Engineer: A phenylalanine sits on one of the target's strands, between an arginine and an isoleucine. That is our site, on a LysM peptidoglycan-binding domain-containing protein from Bacillaceae.

The target sequence is: MANNPIEFWISYDNGAEKLRLPVNPETIEVTSPFGYEDVEVARIGEYTIIGERGLREVSFGSFFPRDYNPSYCEYADFPSPQECVNTIERWRDTRRPIRLTITGAGINLAVTLRSFPIEPERAGNPGDIYYEMSFKQYRFISFNSVKQDEQSAPETGTSSVSTTSESDREDPREQPKTYTVKSGDTLWDIANNAPGFSGSWRDIYAENEDVIGKDPDAIRPGMTLEIPGGDG

The starting minibinder, 86 residues long, is: GPLDIEKVVRQGVADIKKLFPKEKNAKNLFLFYQEDQPSVVNVEKPDGTIIAILYDVDKDNNIKLLRVKEYEGMSSEDAAMAIYGN

Folding the sequences together gives this model.
């Protein structure tokens, strides 16, 4: 069974701490509100902006169950409701961005938790804690380094070519290339951060199965992976 | 008001030139930002080390440098997330 069930993950400190939601939200609201000033193409010389499309807001509601129930729990051995709440509040209180990952939905975002109302149960209730979560994407933009020297600097051209021969491919998009795995990378991260690649981590796994082996999570720092071409 | 992306990027380039004058081959400048949050400007050195600069940018687009760090062995996004904690 090579299915990918939908899983909701919140992770902190570059994956050092993770929490999978025990009960999946029934619905997810994803919006890109137009009230923000969008990323403008800056007048910083010739460059390519590479970044996330639009700012996203993600919100959903669910509950942390006290007891396992196979009808709605995605796994057993989850933390208690209060432990889940304490962990998420602790992460929020550090004021660092966190990562929201929803497998199969194409969501793997650096975010901040903007709202986390909870409703504890009382008076003979089962001890479940109901909640809502609202997140706002932490956006990024990418620029070519060559533009940093365009002003009056006598860049002299000795280092004017910062791009390798890969940037001169026949396709105006950046062609897929090899990637050397770094500490803390996952195939998911590599796929989502690869310039010009619009496929999934499974496409990268399929291209590199001979190197990675049968466990996609067994990638190690120093591995060289081929990023497949095609979608752009 | 709205974040002045060009102003923040120009500040990042200027501070990199000032603080890392020997890094003439730095490439792939990244700006990480969110409304009402500090911003991060990253560049990648030729050896893959990330120079990250954390800025506080107020509603009037006044920029204050909060932190500068170098990170080895991580992506630009991971370095941006790490500098918030230290």
């Amino acid at each position: 069974m090579a299915n990918n069930p939908i899983e909701f993950w919140i992770s902190y400190d570059n994956g050092a701490e993770k929490l999978r939601l025990p009960v999946n939200p029934e619905t997810i609201e994803v919006t890109s509100p137009f009230g923000y000033e969008d990323v403008e193409v800056a007048r910083i010389g010739e460059y390519t902006i590479i970044g996330e499309r639009g700012l996203r807001e993600v919100s959903f509601g669910s509950f942390f169950p006290r007891d396992y129930n196979p009808s709605y729990c995605e796994y057993a051995d989850f933390p208690s409701p209060q432990e889940c709440v304490n962990t998420i509040e602790r992460w929020r209180d550090t004021r660092r961005p966190i990562r929201l990952t929803i497998t199969g939905a194409g969501i793997n975002l650096a975010v901040t938790l903007r709202s986390f109302p909870i409703e504890p149960e009382r008076a003979g209730n089962p001890g479940d804690i109901y909640y809502e979560m609202s997140f706002k994407q932490y956006r990024f933009i990418s620029f070519n380094s060559v533009k940093q020297d365009e002003q009056s600097a006598p860049e002299t051209g000795t280092s004017s070519v910062s791009t390798t021969s890969e940037s001169d491919r026949e396709d105006p998009r950046e062609q897929p290339k090899t990637y050397t795995v770094k500490s803390g990378d996952t195939l998911w991260d590599i796929a989502n951060n690869a310039p010009g690649f619009s496929g999934s981590w499974r496409d990268i796994y399929a291209e590199n199965e001979d190197v990675i082996g049968k466990d996609p999570d067994a990638i190690r720092p120093g591995m060289t992976l081929e990023i497949p071409g095609g979608d752009g | 008001g709205p974040l002045d992306i060009e102003k923040v990027v120009r500040q990042g380039v200027a501070d990199i030139k000032k603080l890392f004058p020997k890094e003439k081959n730095a490439k792939n400048l990244f700006l990480f930002y969110q409304e009402d949050q500090p911003s991060v400007v990253n560049v990648e050195k030729p050896d893959g080390t990330i120079i990250a600069i954390l800025y506080d940018v107020d509603k009037d687009n006044n920029i204050k440098l909060l932190r500068v760090k170098e990170y080895e062995g991580m992506s630009s996004e991971d370095a941006a997330m790490a500098i918030y904690g230290n």

What kind of evidence do we have?

Analyst: Every structure and every effect on binding here is computed, and nothing is measured. The starting design has no reliably modelled position on the target.

Engineer: What happens with Gly12Val and Lys17Arg in the binder's first helix, plus Gln34Asp in a loop?

Analyst: Predicted affinity decreases. Neither design docks convincingly, so no contacts explain the drop, and the start remains the working design.

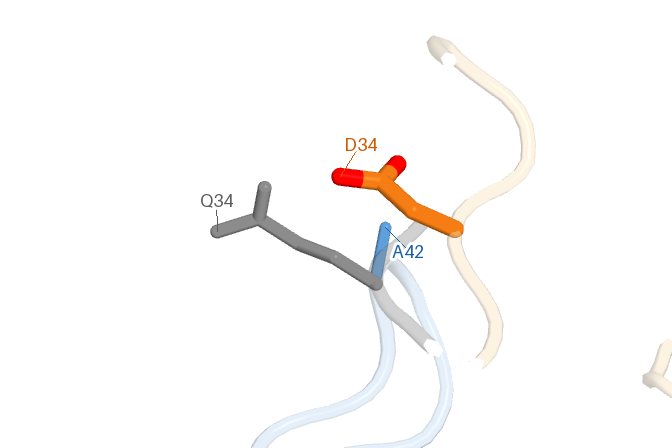
Gln34Asp near target Ala42, with the old binder laid onto the new pose, the old side chain gray, the new one orange and the target blue. Each close-up shows one of several predicted models, with close polar atoms joined by dashes; the text counts only contacts that most of the models share.

Engineer: And the loop replacements Leu29Val and Gln34His, with Asp78Gln in the second helix?

Analyst: Together they are predicted to diminish binding. The placement is still uncertain, and the three effects cannot be separated.

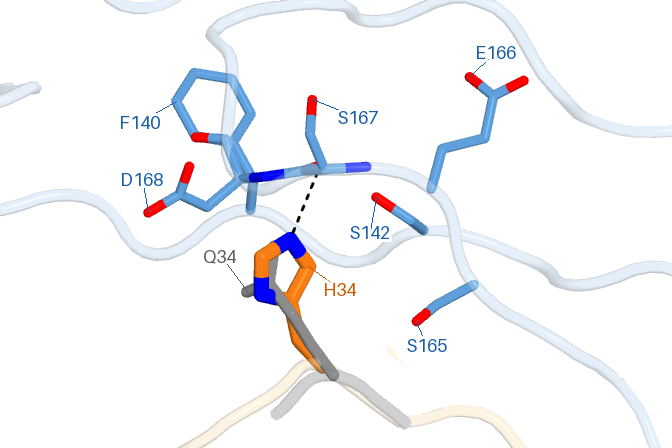
Gln34His with target Phe140, Ser142 and Ser165 through Asp168, the old binder overlaid on the new pose.

Engineer: What about Glu77Lys, in the second helix?

Analyst: Predicted affinity decreases. The replacement reverses a charge, but without a dependable pose I cannot tie that to any target residue.

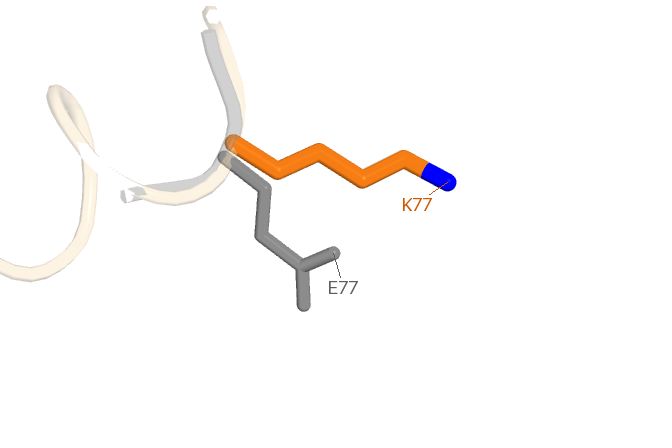
Glu77Lys, with the old binder overlaid on the new pose and no target residue close enough to draw.

Engineer: How does Leu29Gln fare?

Analyst: It is expected to diminish binding. A hydrophobic loop residue becomes polar, though the docking is too uncertain to show why that matters.

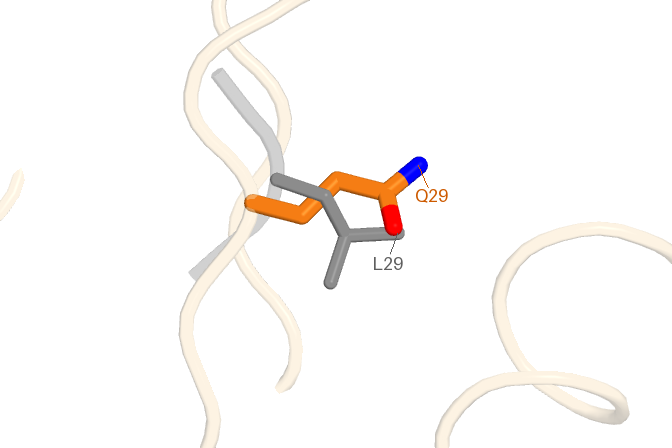
Leu29Gln, with the old binder superimposed on the new pose and no target residue nearby.

Engineer: Met81Ile, in the second helix?

Analyst: Modelled affinity decreases here too. A flexible side chain gives way to a branched one, with no trustworthy interface to interpret.

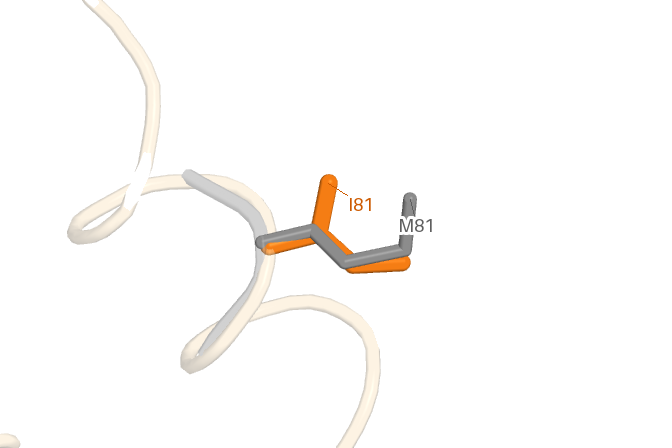
Met81Ile, with the old binder laid onto the new pose and no target residue in range.

Engineer: And Gln34Glu?

Analyst: This is predicted to diminish binding. The loop gains a negative charge with little change in shape, but the pose remains unresolved. We keep the start.

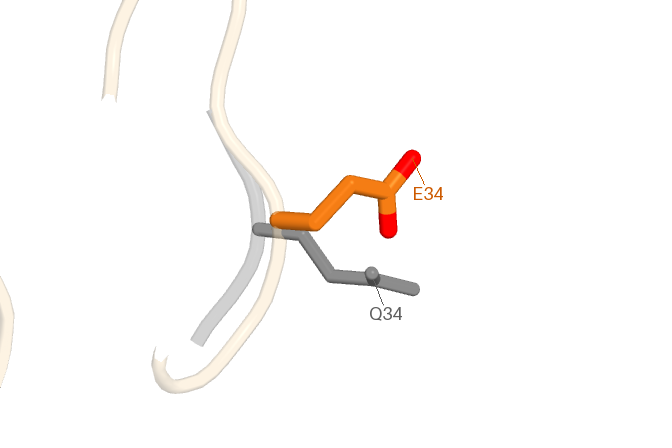
Gln34Glu, with the old binder overlaid on the new pose and no target residue nearby.

Engineer: What does Ala26Leu do, in a binder loop?

Analyst: It is predicted to boost binding greatly, and this becomes the working design. The binder now has a credible pose, yet Leu26 makes no consistent contact with the target, so its contacts do not explain the gain. The larger hydrophobic side chain may help organize the binder itself, but that is an inference.

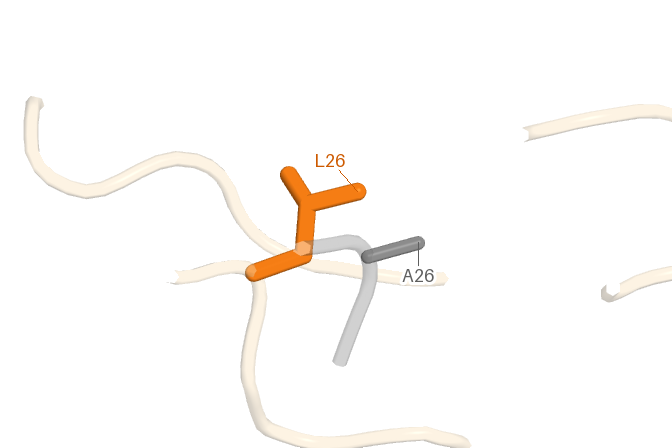
Ala26Leu, with no target residue close enough to draw.

Engineer: Building on that, what about Tyr84Val in the second helix?

Analyst: Predicted affinity decreases sharply. The tyrosine lies against target Arg96 and Pro97, whereas valine reaches only Pro97, and the binder shifts. A broad ring probably spans that loop better than a short, branched side chain.

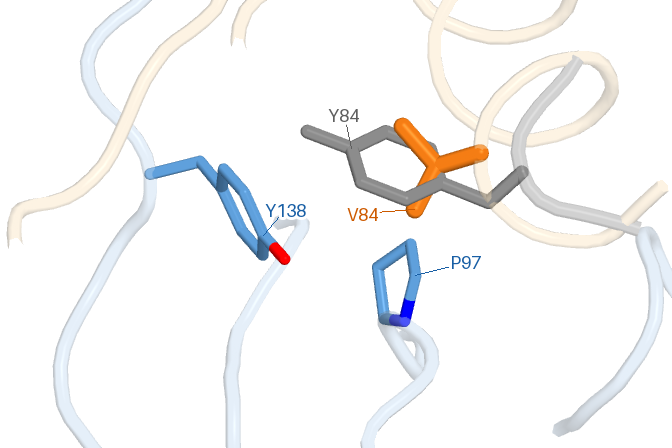
Tyr84Val with target Pro97 and Tyr138, the old binder laid onto the new pose.

Engineer: Suppose we combine Phe32Ile in the first strand, Glu35Asp in the following loop, and Met81Tyr.

Analyst: That design is predicted to diminish binding greatly. Binder Phe32 touches target Pro97, Ala110, Tyr138 and Phe140, the phenylalanine you began with, while isoleucine keeps only the two aromatic partners. Binder Glu35 has a salt bridge to target Lys136, but the shorter aspartate merely grazes target Arg114. Binder Met81 rests on target Pro97, Ile98, Arg99 and Ala110, of which tyrosine retains only Pro97.

The pose also moves, giving up contacts with target Thr112 and Asn14, although binder Tyr84 gains target Tyr138. Poorer packing is a plausible cause, but no single replacement can take the blame.

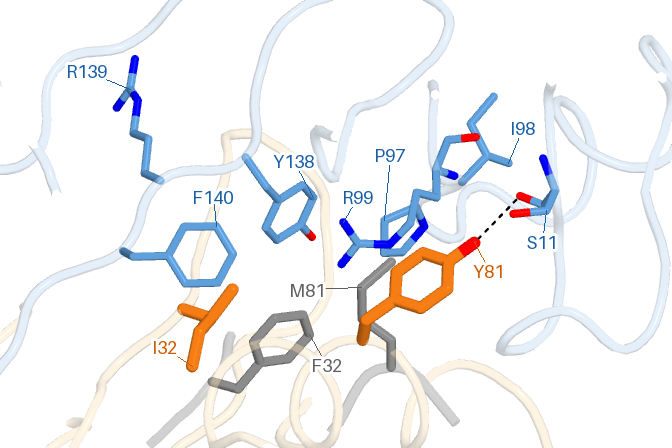
Met81Tyr and Phe32Ile among target residues including Pro97, Ile98, Arg99, Tyr138 and Phe140.

Engineer: What about Phe32Val alone?

Analyst: Predicted affinity decreases. Like isoleucine, valine keeps target Tyr138 and Phe140 but loses Pro97 and Ala110. As the binder shifts, its Met81 leaves target Ile98 and Arg99, and its Tyr84 leaves target Arg96. New contacts from binder Gln37 and Tyr84 to target Tyr138 apparently do not compensate. Position 32 seems to need reach as well as hydrophobicity.

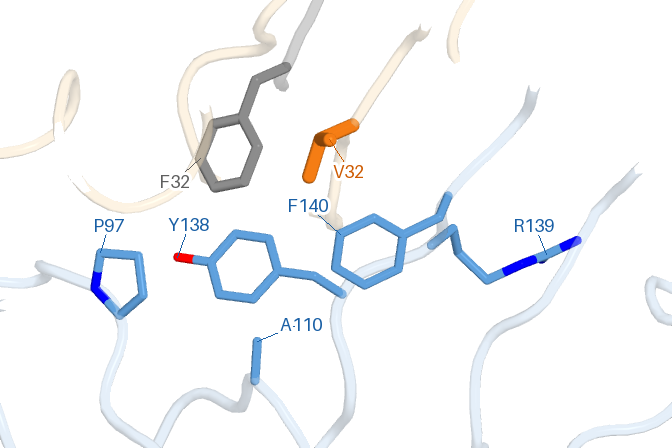
Phe32Val with target Pro97, Ala110, Tyr138, Arg139 and Phe140.

Engineer: How about Ile5Leu in the first helix, Leu31Glu in the first strand, and Glu77Phe?

Analyst: There is a large decrease in predicted affinity, and the binder no longer docks reliably. In the working design, Ile5 only brushes target Ile141 and Phe143. Binder Leu31 pairs its backbone with target Ile141 and leans on Phe143, while binder Glu77 forms a salt bridge with target Arg99 and lies against Phe140. Putting a charge beside hydrophobic residues could be costly, as could removing the salt bridge, but this design cannot distinguish them.

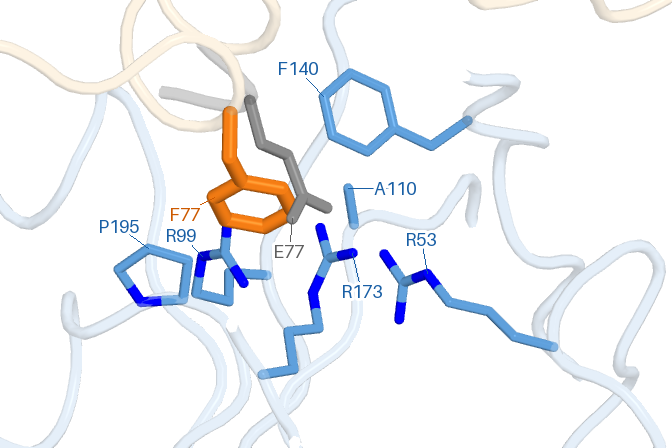
Glu77Phe, with the variant laid onto the earlier pose, near target residues including Arg99, Ala110 and Phe140.

Engineer: And Tyr84Gln?

Analyst: It is expected to diminish binding, though less severely than valine does there. Glutamine also keeps target Pro97 and loses Arg96, while the shifted pose adds a hydrogen bond from binder Gln37 to target Tyr138. Both replacements suggest that the ring is useful.

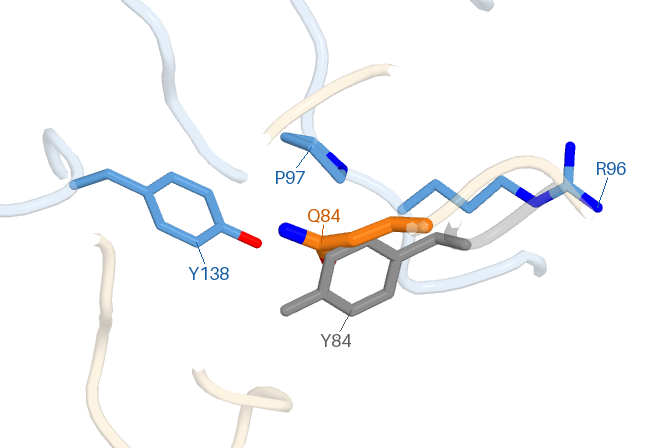
Tyr84Gln beside target Arg96, Pro97 and Tyr138.

Engineer: What comes of Tyr33Asp in the first strand, together with Asp78Gln and Tyr84Phe?

Analyst: Predicted affinity increases, and all three join Leu26 in the working design. Binder Tyr33 hydrogen-bonds to target Arg139 and rests against it and Ile141. Aspartate gives up Ile141 but keeps the backbone pairing and packing with Arg139, and adds a salt bridge to it. Binder Gln78 preserves the packing and backbone hydrogen bond with target Asn14. Binder Phe84 holds target Arg96 and Pro97 and also meets Tyr138.

The pose adjusts, so binder Glu35 trades target Lys136 for Arg139, and binder Gln37 leaves target Thr112. Binder Asp36 and Glu77 gain salt bridges to target Arg114 and Arg169, respectively. Better charge pairing with this arginine-rich surface may contribute, but the credit belongs to the combination.

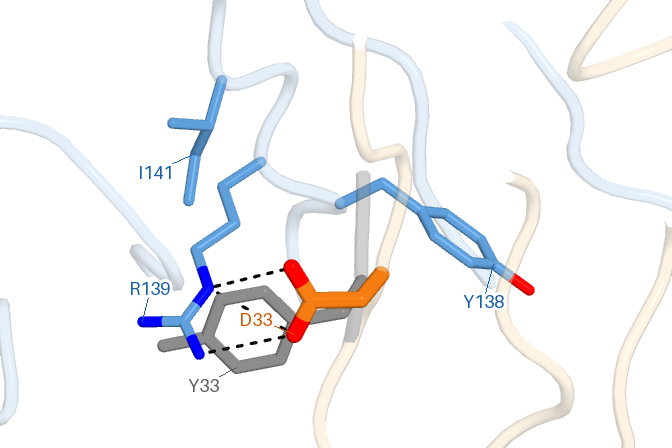
Tyr33Asp beside target Tyr138, Arg139 and Ile141.

Engineer: What does Glu44Asp do, in the second strand?

Analyst: Predicted affinity is essentially unchanged, so Glu44 stays. Neither side chain has a lasting target contact. The pose does move: binder Glu35 returns to target Lys136 from Arg139 and Leu55, binder Gln37 regains target Thr112, and binder Gln34 loses its packing against target Gln137. That loop seems to have comparably favorable arrangements.

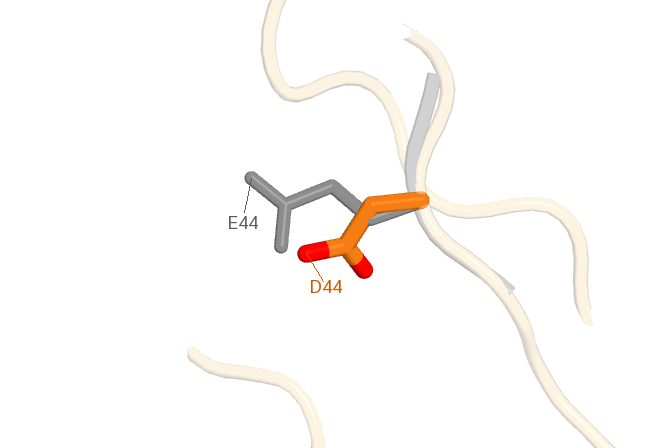
Glu44Asp, with the old binder overlaid on the new pose and no target residue in range.

Engineer: And Asp33Tyr, with Ser76Leu and Gly85Asp in the second helix?

Analyst: The set is predicted to diminish binding. Binder Tyr33 keeps the backbone pairing and recovers target Ile141, but loses the salt bridge to Arg139. Binder Leu76 touches target Phe140, as the serine does. Binder Asp85 forms a salt bridge with target Arg96, which glycine hardly reaches. In the shifted pose, however, binder Glu35 and Asp36 lose their bridges to target Arg139 and Arg114. The lost charge pairs may outweigh the new one, though no replacement is isolated.

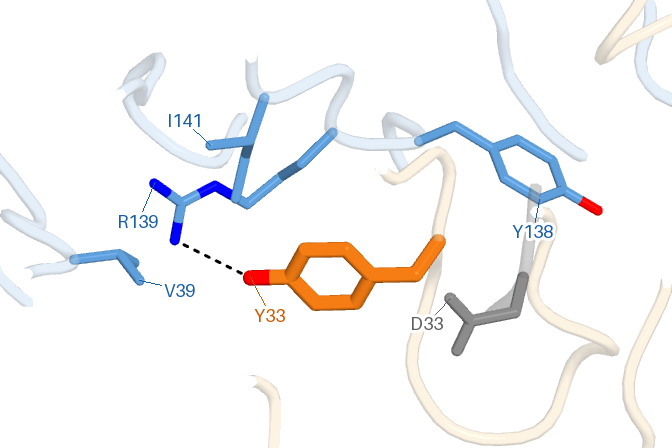
Asp33Tyr with target Val39, Tyr138, Arg139 and Ile141.

Engineer: How does Phe32Asn fare?

Analyst: Computed affinity decreases steeply. Asparagine keeps target Tyr138 and Phe140 but, like the other smaller replacements, loses Pro97 and Ala110. Its neighbors suffer as the pose changes: binder Asp33 no longer rests on target Arg139, and binder Gln34 loses its packing with target Thr112 and its hydrogen bond to the Lys136 backbone. A side chain both short and polar seems especially ill suited to this hydrophobic patch.

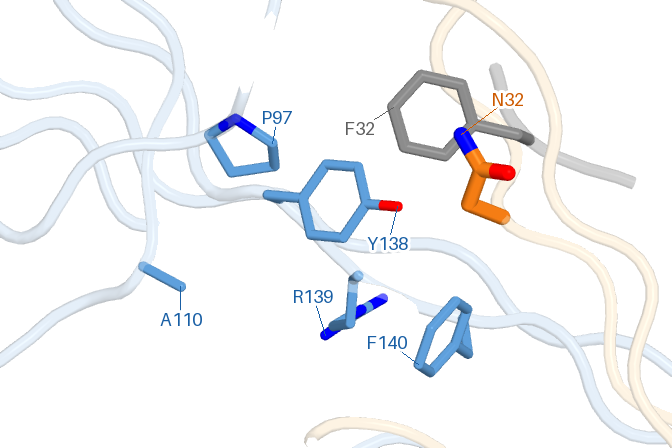
Phe32Asn with target Pro97, Ala110, Tyr138, Arg139 and Phe140.

Engineer: Which design ranks highest overall?

Analyst: The one carrying Ala26Leu, Tyr33Asp, Asp78Gln and Tyr84Phe. Its predicted affinity is far above that of the start, and its interface is modelled with confidence.

Its sequence is: GPLDIEKVVRQGVADIKKLFPKEKNLKNLFLFDQEDQPSVVNVEKPDGTIIAILYDVDKDNNIKLLRVKEYEGMSSEQAAMAIFGN

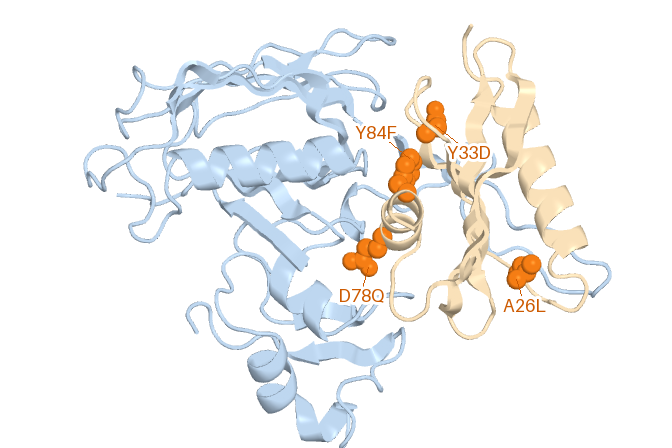
The whole final complex, with the target pale blue, the binder pale orange and the side chains that differ from the start as orange spheres.

Engineer: So what does this target want from a binder?

Analyst: The predictions favor a strand running alongside the target's own, with binder Leu29, Leu31 and Asp33 making backbone hydrogen bonds to target Phe143, Ile141 and Arg139, respectively. Beside it, they favor phenylalanine at binder position 32, spanning target Pro97, Ala110, Tyr138 and Phe140. Binder Met81 and an aromatic ring at 84 extend that packing across target Arg96 to Arg99.

Around this core, the favored design has acidic side chains at 33, 35, 36 and 77 facing target arginines, and its Gln34 hydrogen-bonds to target Thr112 and Arg114, though their separate contributions are uncertain. Leucine at binder position 26 is strongly favored despite lacking a stable target contact.

The predictions argue against smaller or polar side chains at binder position 32 and against losing the ring at 84. More tentatively, since the evidence comes from combined replacements, they disfavor a charge at 31, phenylalanine at 77 and tyrosine at 81.